The target, the C-terminal domain of the RNA polymerase alpha chain from Thermomonospora echinospora: MESQSPPLTRDCPLVCLTPSRRIINPLRHYLKGEGVHEPTVGDVLWLWQDDKLQDVRNLGPDAIKQIFTILMAAGLIHRHHNQG

The starting binder, a 113-residue nanobody: QVQLQESGGGLVQPGGSLRLSCAASGTTISIHTMGWYRQAPGKERELVASINRYGLILYAESVEGRFTISRDNVKNTLYLQMNSLKPEDTAMYYCRDARTNSWGQGTQVTVSS

Modelled complex:
Amino acid sequence: MESQSPPLTRDCPLVCLTPSRRIINPLRHYLKGEGVHEPTVGDVLWLWQDDKLQDVRNLGPDAIKQIFTILMAAGLIHRHHNQG
Amino acid sequence: QVQLQESGGGLVQPGGSLRLSCAASGTTISIHTMGWYRQAPGKERELVASINRYGLILYAESVEGRFTISRDNVKNTLYLQMNSLKPEDTAMYYCRDARTNSWGQGTQVTVSS
């Protein structure tokens, strides 16, 4: 069976975001505290939407920037368009 | 006290355009995640677009390519440019400051022949 990496989607388990435990473990811990025991990429987008990513303990600015880079590469978020 | 005041809604024909504005006071929108939400009659409120402090943007799939969120940090104002409007876009549109969980009172957008 040939495998093909599926596109990163909102329904994909959190580990689809990155193999980095330094990013995944703080997110998993925070989301477990919010009652989410099988978190997905969509749950990270929810943390974004509710302005909570900077509240995740042990998730520094560089880790947050890497999360945004991954999400942009997957087409799930976009860079600000210059418009006056 | 945080205040968000939307404007720019109205009645428009399919294919038309509108630009919504959300003037904010009592908060600094450049360092918060800001968003536009909408609610059609009989439906739940849904995210349309959001922009975070780093200038990164999330759109609902149904509006991507047609709507553009932006902000003017000097005027402390959030915008939503809505192009190629469809009857399905008919809803009350709300501005939200997610950090403070503050909402505006909404502006009606109606897309009809």
């Amino acid at each position: 069976m040939e495998s093909q990496s599926p596109p990163l989607t909102r329904d994909c388990p959190l580990v689809c975001l990155t193999p980095s435990r330094r990013i995944i473990n703080p997110l998993r811990h925070y989301l477990k505290g919010e009652g989410v025991h099988e978190p997905t990429v969509g749950d990270v987008l929810w943390l974004w939407q509710d302005d909570k990513l900077q509240d995740v303990r042990n998730l520094g600015p560089d880790a947050i920037k890497q999360i945004f880079t991954i999400l942009m590469a997957a087409g799930l978020i976009h860079r600000h368009h210059n418009q006056g | 006290q945080v205040q968000l005041q939307e404007s720019g809604g109205g009645l428009v024909q399919p294919g038309g355009s509108l630009r919504l504005s959300c003037a904010a006071s009592g908060t600094t929108i450049s360092i918060h995640t800001m968003g536009w939400y909408r609610q059609a009659p009989g439906k739940e409120r849904e995210l349309v677009a959001s922009i975070n402090r780093y200038g990164l943007i999330l759109y609902a799939e149904s509006v991507e390519g047609r709507f553009t969120i932006s902000r003017d940090n000097v005027k402390n104002t959030l915008y939503l440019q809505m192009n190629s409007l469809k009857p399905e876009d008919t809803a009350m549109y709300y501005c939200r400051d997610a950090r403070t969980n503050s909402w505006g009172q909404g502006t009606q957008v109606t897309v009809s022949s």

The site combined a hydrophobic patch (target W48, F68, M72 and I77), an acidic stretch (target D50, D51 and D55) and a loop (target H78 to H80). The binder's CDR2 covered the patch and paired its backbone with the loop, while CDR1 and CDR3 met the acidic residues. Numbering is sequential along each chain, not by an antibody scheme. All structures and outcomes here are model predictions, and experiments might show otherwise.

## Design 1: L58→R

Let's talk about L58→R. It was predicted to hurt binding badly. In the parent sequence, meaning the best design so far, this CDR2 leucine lay against target W48 and I77. The variant could not be placed reliably, leaving no contacts to explain why arginine fared poorly in this setting.

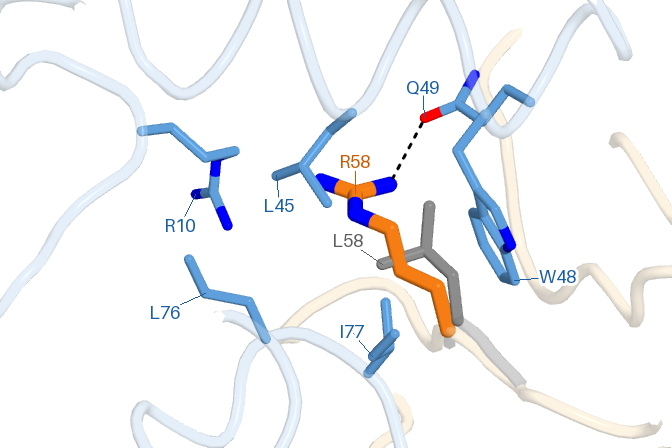
L58→R near target W48 and I77, with the old side chain gray, the new one orange and target residues blue. Throughout, dashed lines are the polar contacts of just the one model drawn; the text goes by what most predictions agree on, which may be fewer bonds.

## Design 2: T33→P, A98→G

With T33→P and A98→G, the binder likely ranked below the parent sequence. T33 in CDR1 had hydrogen-bonded to target D51, and A98 in CDR3 had rested on target D50. No dependable pose emerged. Proline lacks threonine's hydrogen-bond donors and glycine loosens a loop, so either could have contributed.

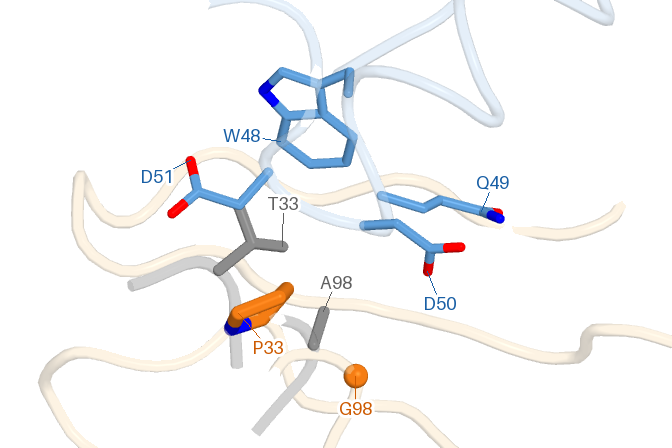
T33→P and A98→G near target Q49, D50 and D51.

## Design 3: S50→G, G55→N

It seemed that S50→G and G55→N, both in CDR2, were favorable to predicted binding, and both were carried forward. Binder position 50 still only grazed the target, and position 55 kept its backbone hydrogen bond with target H80. Binder M34 gained a backbone hydrogen bond to target Q49, but Y59 lost its packing on target H78 and R99 its salt bridge with target D51. These mixed changes did not clearly explain the gain.

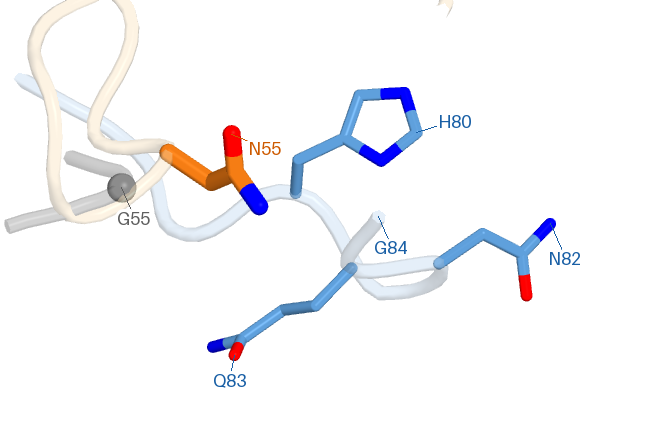
G55→N near target H80 and N82.

## Design 4: I57→Y

Consider I57→Y. It helped modelled binding and joined the parent sequence. Isoleucine had leaned on target H80, whereas tyrosine spread across target H78, R79, H80 and H81 and kept the backbone bond with H78. The broad ring probably suited this histidine-rich loop well enough to outweigh the loss of binder N55's bond with target H80.

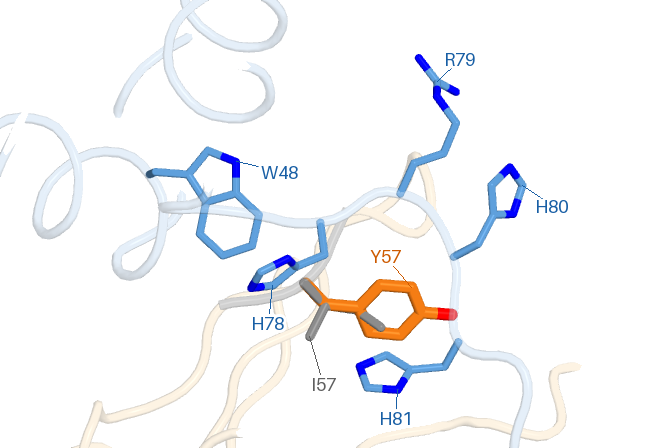
I57→Y beside target H78 to H81.

## Design 5: A98→G

With A98→G, the binder was expected to rank below the parent sequence. Alanine had packed against target D50, while glycine only brushed that stretch. The methyl group may have supplied useful contact, steadied CDR3, or both.

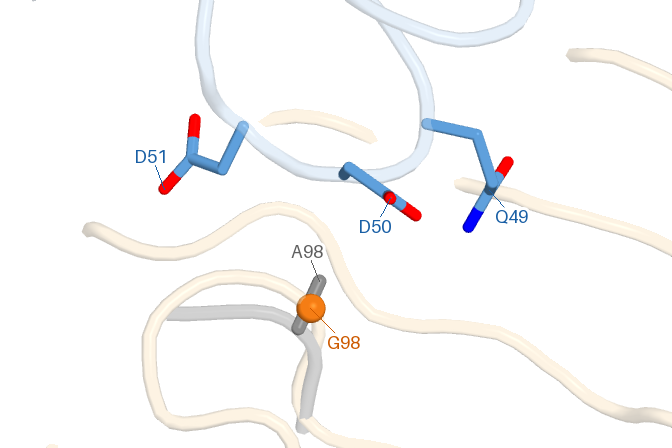
A98→G near target Q49, D50 and D51.

## Design 6: I51→R, Y54→A, Y57→T

Placed in the parent sequence, I51→R, Y54→A and Y57→T seemed very unfavorable to computed binding, and the pose became uncertain. CDR2 lost the rings that had met target F68 and H78 to H81, and gained a charge at a position that had scarcely reached the target. These effects could not be separated.

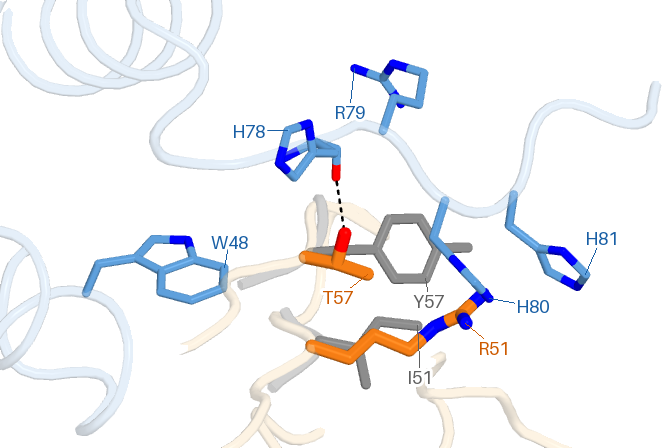
Y57→T and I51→R with target W48 and H78 to H81.

## Design 7: N55→G, Y57→I, A98→G

Let's turn to N55→G, Y57→I and A98→G. They hurt predicted binding greatly, more than A98→G alone. Binder G55 formed a backbone bond with target H80, but I57 covered less of that loop and G98 hardly met target D50. Lost packing plausibly outweighed the added bond.

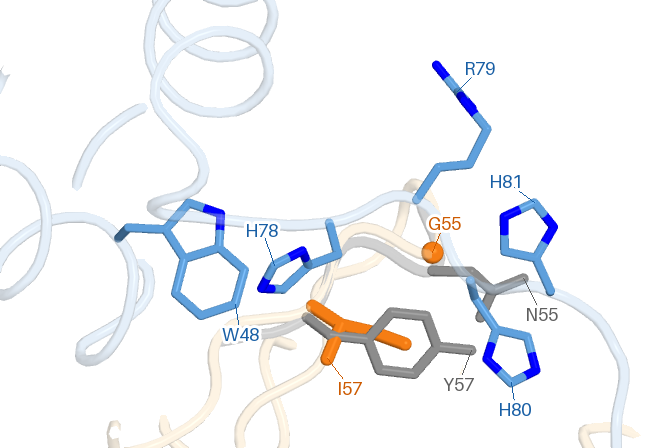
Y57→I and N55→G beside target H78 to H81.

## Design 8: T33→S, Y57→I

With T33→S and Y57→I, the binder was predicted to rank far below the parent sequence. Serine kept a hydrogen bond to target D51 but lost threonine's backbone bond there and its packing on target Q49. Isoleucine again covered less of the loop, and binder R99 lost its salt bridge with target D55.

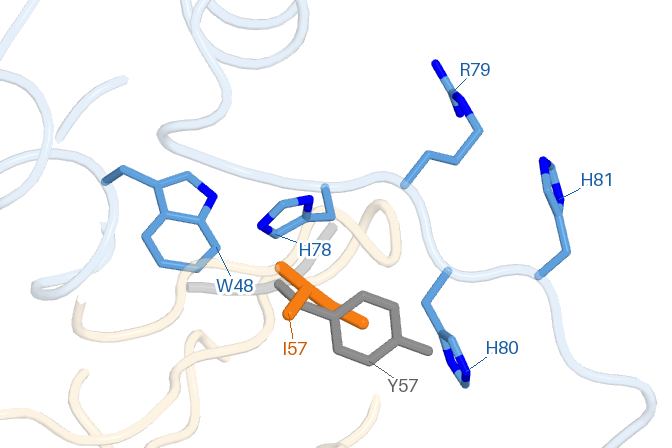
Y57→I with target W48 and H78 to H81.

## Design 9: R96→Y

It seemed that R96→Y was strongly unfavorable to modelled binding. This CDR3 arginine had formed a salt bridge with target D50, and the variant had no trustworthy pose. A neutral ring cannot replace that charge pairing, which was probably important.

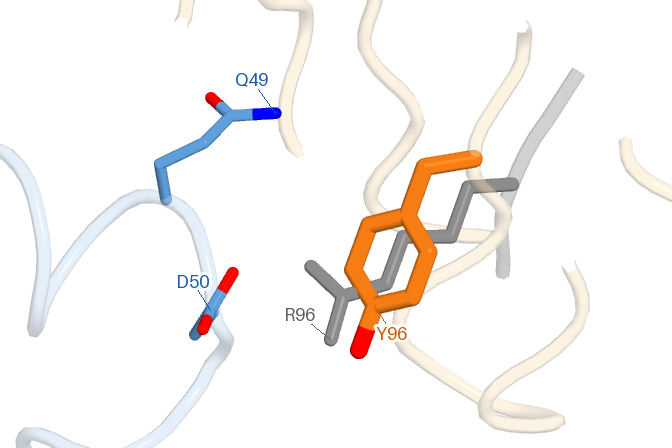
R96→Y near target Q49 and D50.

## Design 10: L58→V

Let's talk about L58→V. It was computed to hurt binding severely. Valine still met target W48 and I77 and added L45, but binder Y54 lost its packing on target F68, as did Y57 on target H81. In this sequence, the shorter, beta-branched side chain may have shifted CDR2.

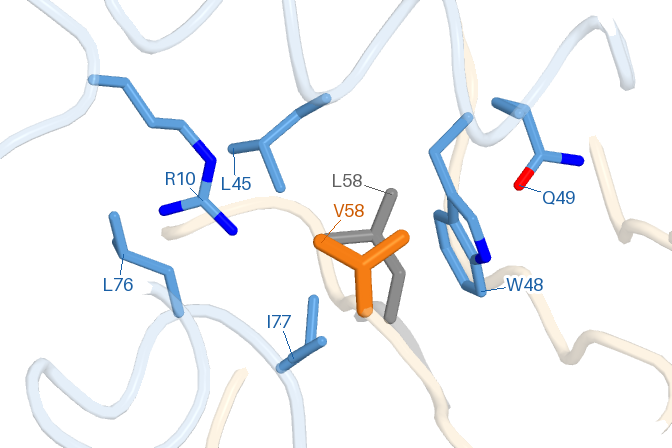
L58→V near target L45, W48 and I77.

## Design 11: N52→Y, L58→F, R99→K

With N52→Y, L58→F and R99→K, the binder likely ranked far below the parent sequence, and no convincing complex was modelled. Binder N52 and L58 had both touched target W48, where added rings might cause crowding. Lysine kept R99's charge but perhaps could not span target D51 and D55 as arginine had.

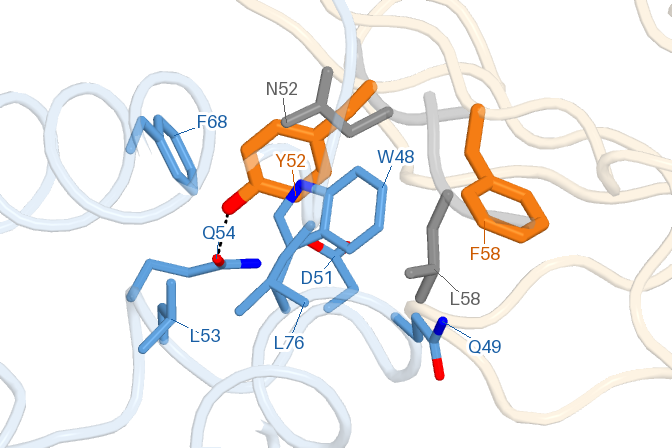
L58→F and N52→Y near target W48 and F68.

## Design 12: L58→V, Y59→D

Together, L58→V and Y59→D seemed inconsequential for predicted binding, and the parent sequence stayed. Valine kept target W48 but lost I77. Aspartate gave up tyrosine's packing on target H78 and backbone bond to target R10, while binder N55 and I69 gained backbone bonds to target H80. Since L58→V alone had been costly, Y59→D apparently compensated, perhaps through those bonds.

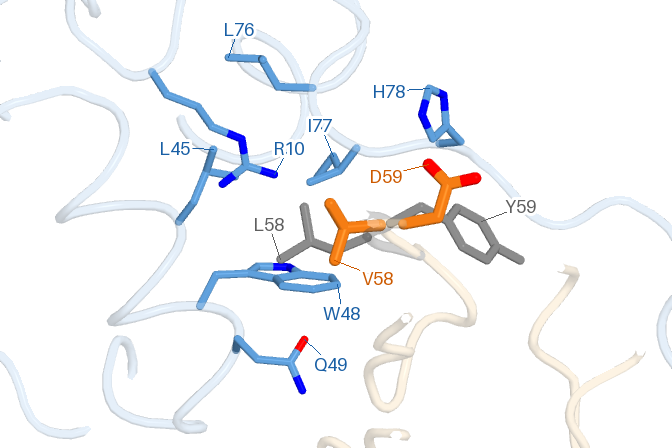
L58→V and Y59→D near target R10, W48 and H78.

## Design 13: G50→L, R96→Q

Consider G50→L and R96→Q. They sharply hurt expected binding. Leucine added packing on target W48 and Q49, but binder M34 and L47 lost their contacts with Q49. Glutamine gave up the salt bridge with target D50, a plausible cause given design 9, though leucine may have shared the blame.

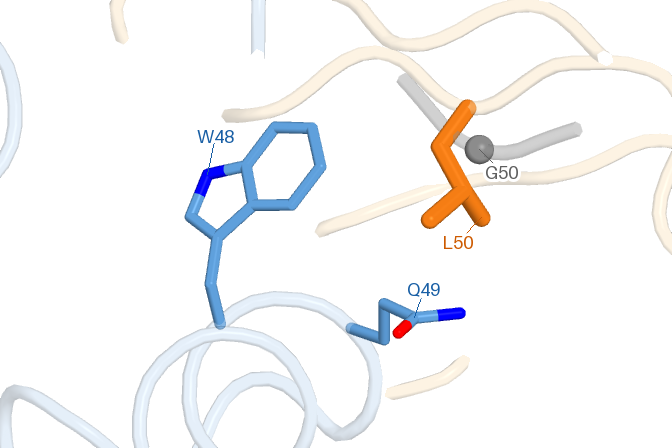
G50→L beside target W48 and Q49.

## Design 14: L56→I, R99→S

With L56→I and R99→S, the binder was modelled to rank far below the parent sequence and found no reliable pose. L56 had nestled among target F68, M72, I77 and R79, where different branching might fit poorly. Serine could not reproduce R99's salt bridges with target D51 and D55.

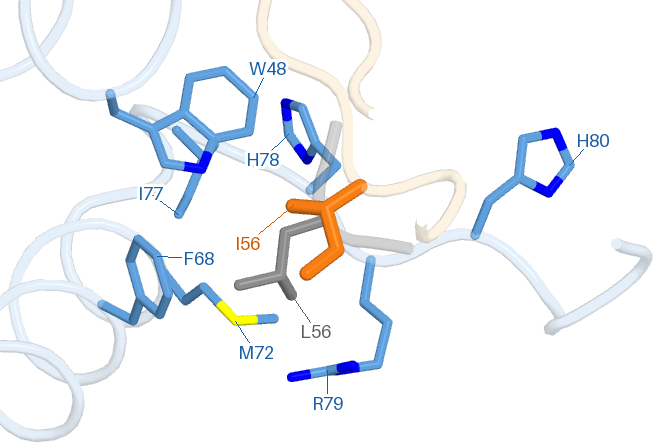
L56→I among target F68, M72, I77 and R79.

## Design 15: T33→A, Y57→I

It appeared that T33→A and Y57→I were highly unfavorable to computed binding. Alanine lost threonine's hydrogen bonds to target D51, and isoleucine's packing shrank to target H80. A new salt bridge from binder R53 to target D51 evidently did not compensate.

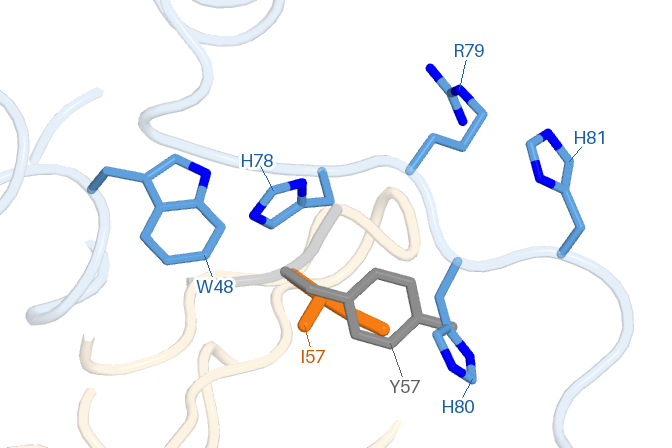
Y57→I beside target H78, R79, H80 and H81.

## Design 16: Y54→F, L58→R, Y59→Q

Let's look at Y54→F, L58→R and Y59→Q. They helped predicted binding, and all three entered the parent sequence. Phenylalanine kept the contact with target F68, suggesting that the hydroxyl was dispensable. Arginine lay along target L45, W48 and I77, despite the like charge of target R10 nearby. Glutamine made no lasting contact and binder E64 lost its bond to target H78, but binder N55 and I69 gained backbone bonds to target H80.

As in design 12, replacing Y59 accompanied those bonds and tolerance of an earlier costly substitution at position 58. CDR2 may have settled differently, but no single substitution could be credited.

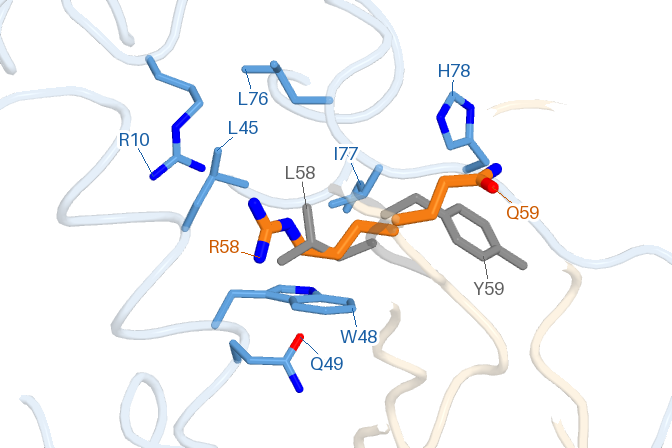
L58→R and Y59→Q near target R10, W48, I77 and H78.

## Design 17: N55→G, Y57→I, R58→L

With N55→G, Y57→I and R58→L, the binder likely ranked below the new parent sequence. Glycine kept the backbone bond with target H80, and leucine kept arginine's packing partners without the charge. The clearest loss was tyrosine's packing on target H78 and R79.

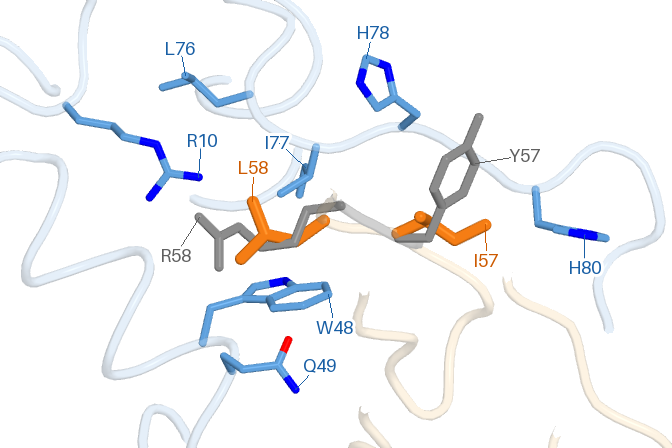
R58→L and Y57→I near target W48, I77, H78 and H80.

## Design 18: N55→G, Y57→I

It seemed that N55→G and Y57→I were very unfavorable to modelled binding. Loop packing shrank again, and backbone bonds were lost from binder position 55 to target H80 and from binder T33 to target D51. Design 17 differed only in having L58 and suffered less, so arginine did not appear inherently better there.

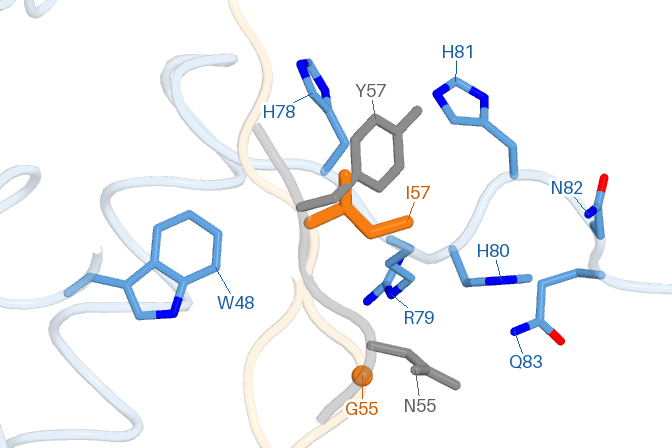
Y57→I and N55→G beside target H78 to Q83.

## Design 19: G50→Y, N55→F, R99→F

Let's talk about G50→Y, N55→F and R99→F. They were predicted to hurt binding greatly. Tyrosine gained a hydrogen bond to the backbone of target L45 and packed against target W48 and Q49, while binder R58 left W48. Binder F55 kept its backbone bond, but F99 lost the salt bridges with target D51 and D55, which may have outweighed the gains.

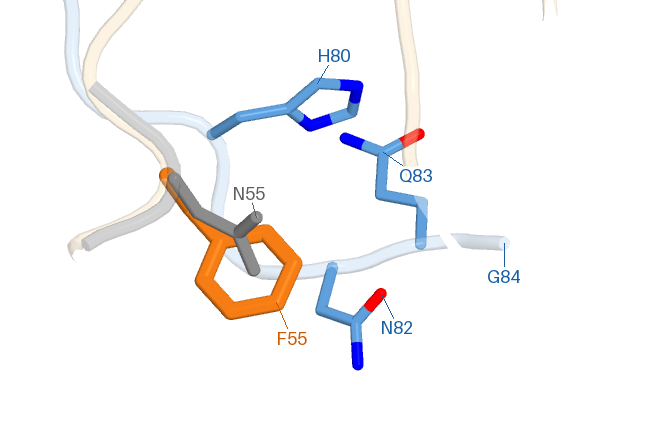
N55→F near target H80, N82 and Q83.

## What this target wants

The best sequence was design 16, which was predicted to bind far better than the start and carried S50→G, Y54→F, G55→N, I57→Y, L58→R and Y59→Q: QVQLQESGGGLVQPGGSLRLSCAASGTTISIHTMGWYRQAPGKERELVAGINRFNLYRQAESVEGRFTISRDNVKNTLYLQMNSLKPEDTAMYYCRDARTNSWGQGTQVTVSS

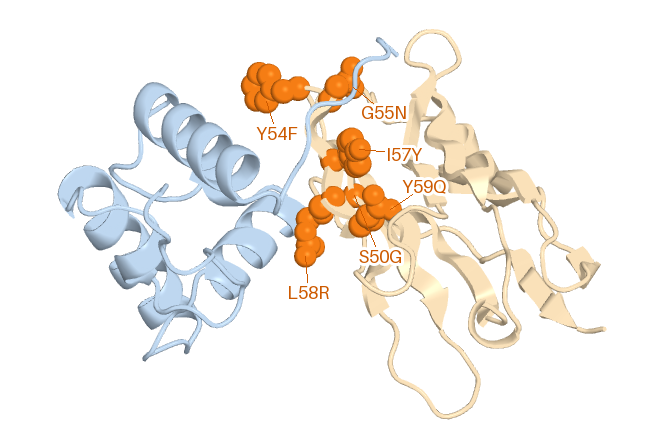
The final complex, with the target pale blue, the binder pale orange and the side chains that differ from the start as orange spheres.

The predictions favored a CDR2 that covered the hydrophobic patch and followed the target's loop. That meant an aromatic ring at binder position 54 against target F68, leucine at 56 among target F68, M72 and I77, and tyrosine at 57 across target H78 to H80, supported by backbone hydrogen bonds from positions 55 and 57. Binder position 58 suited leucine against target W48, with arginine or valine tolerated only in designs that also replaced Y59.

Facing the acidic stretch, the predictions favored arginines at binder positions 96 and 99, a hydrogen-bonding threonine at 33 and alanine at 98. They argued against losing the charge at 96 or placing glycine at 98. Combined substitutions also cautioned, less directly, against replacing binder T33 or R99 or adding bulk at 50 or 52, and every design that gave up Y57 ranked lower.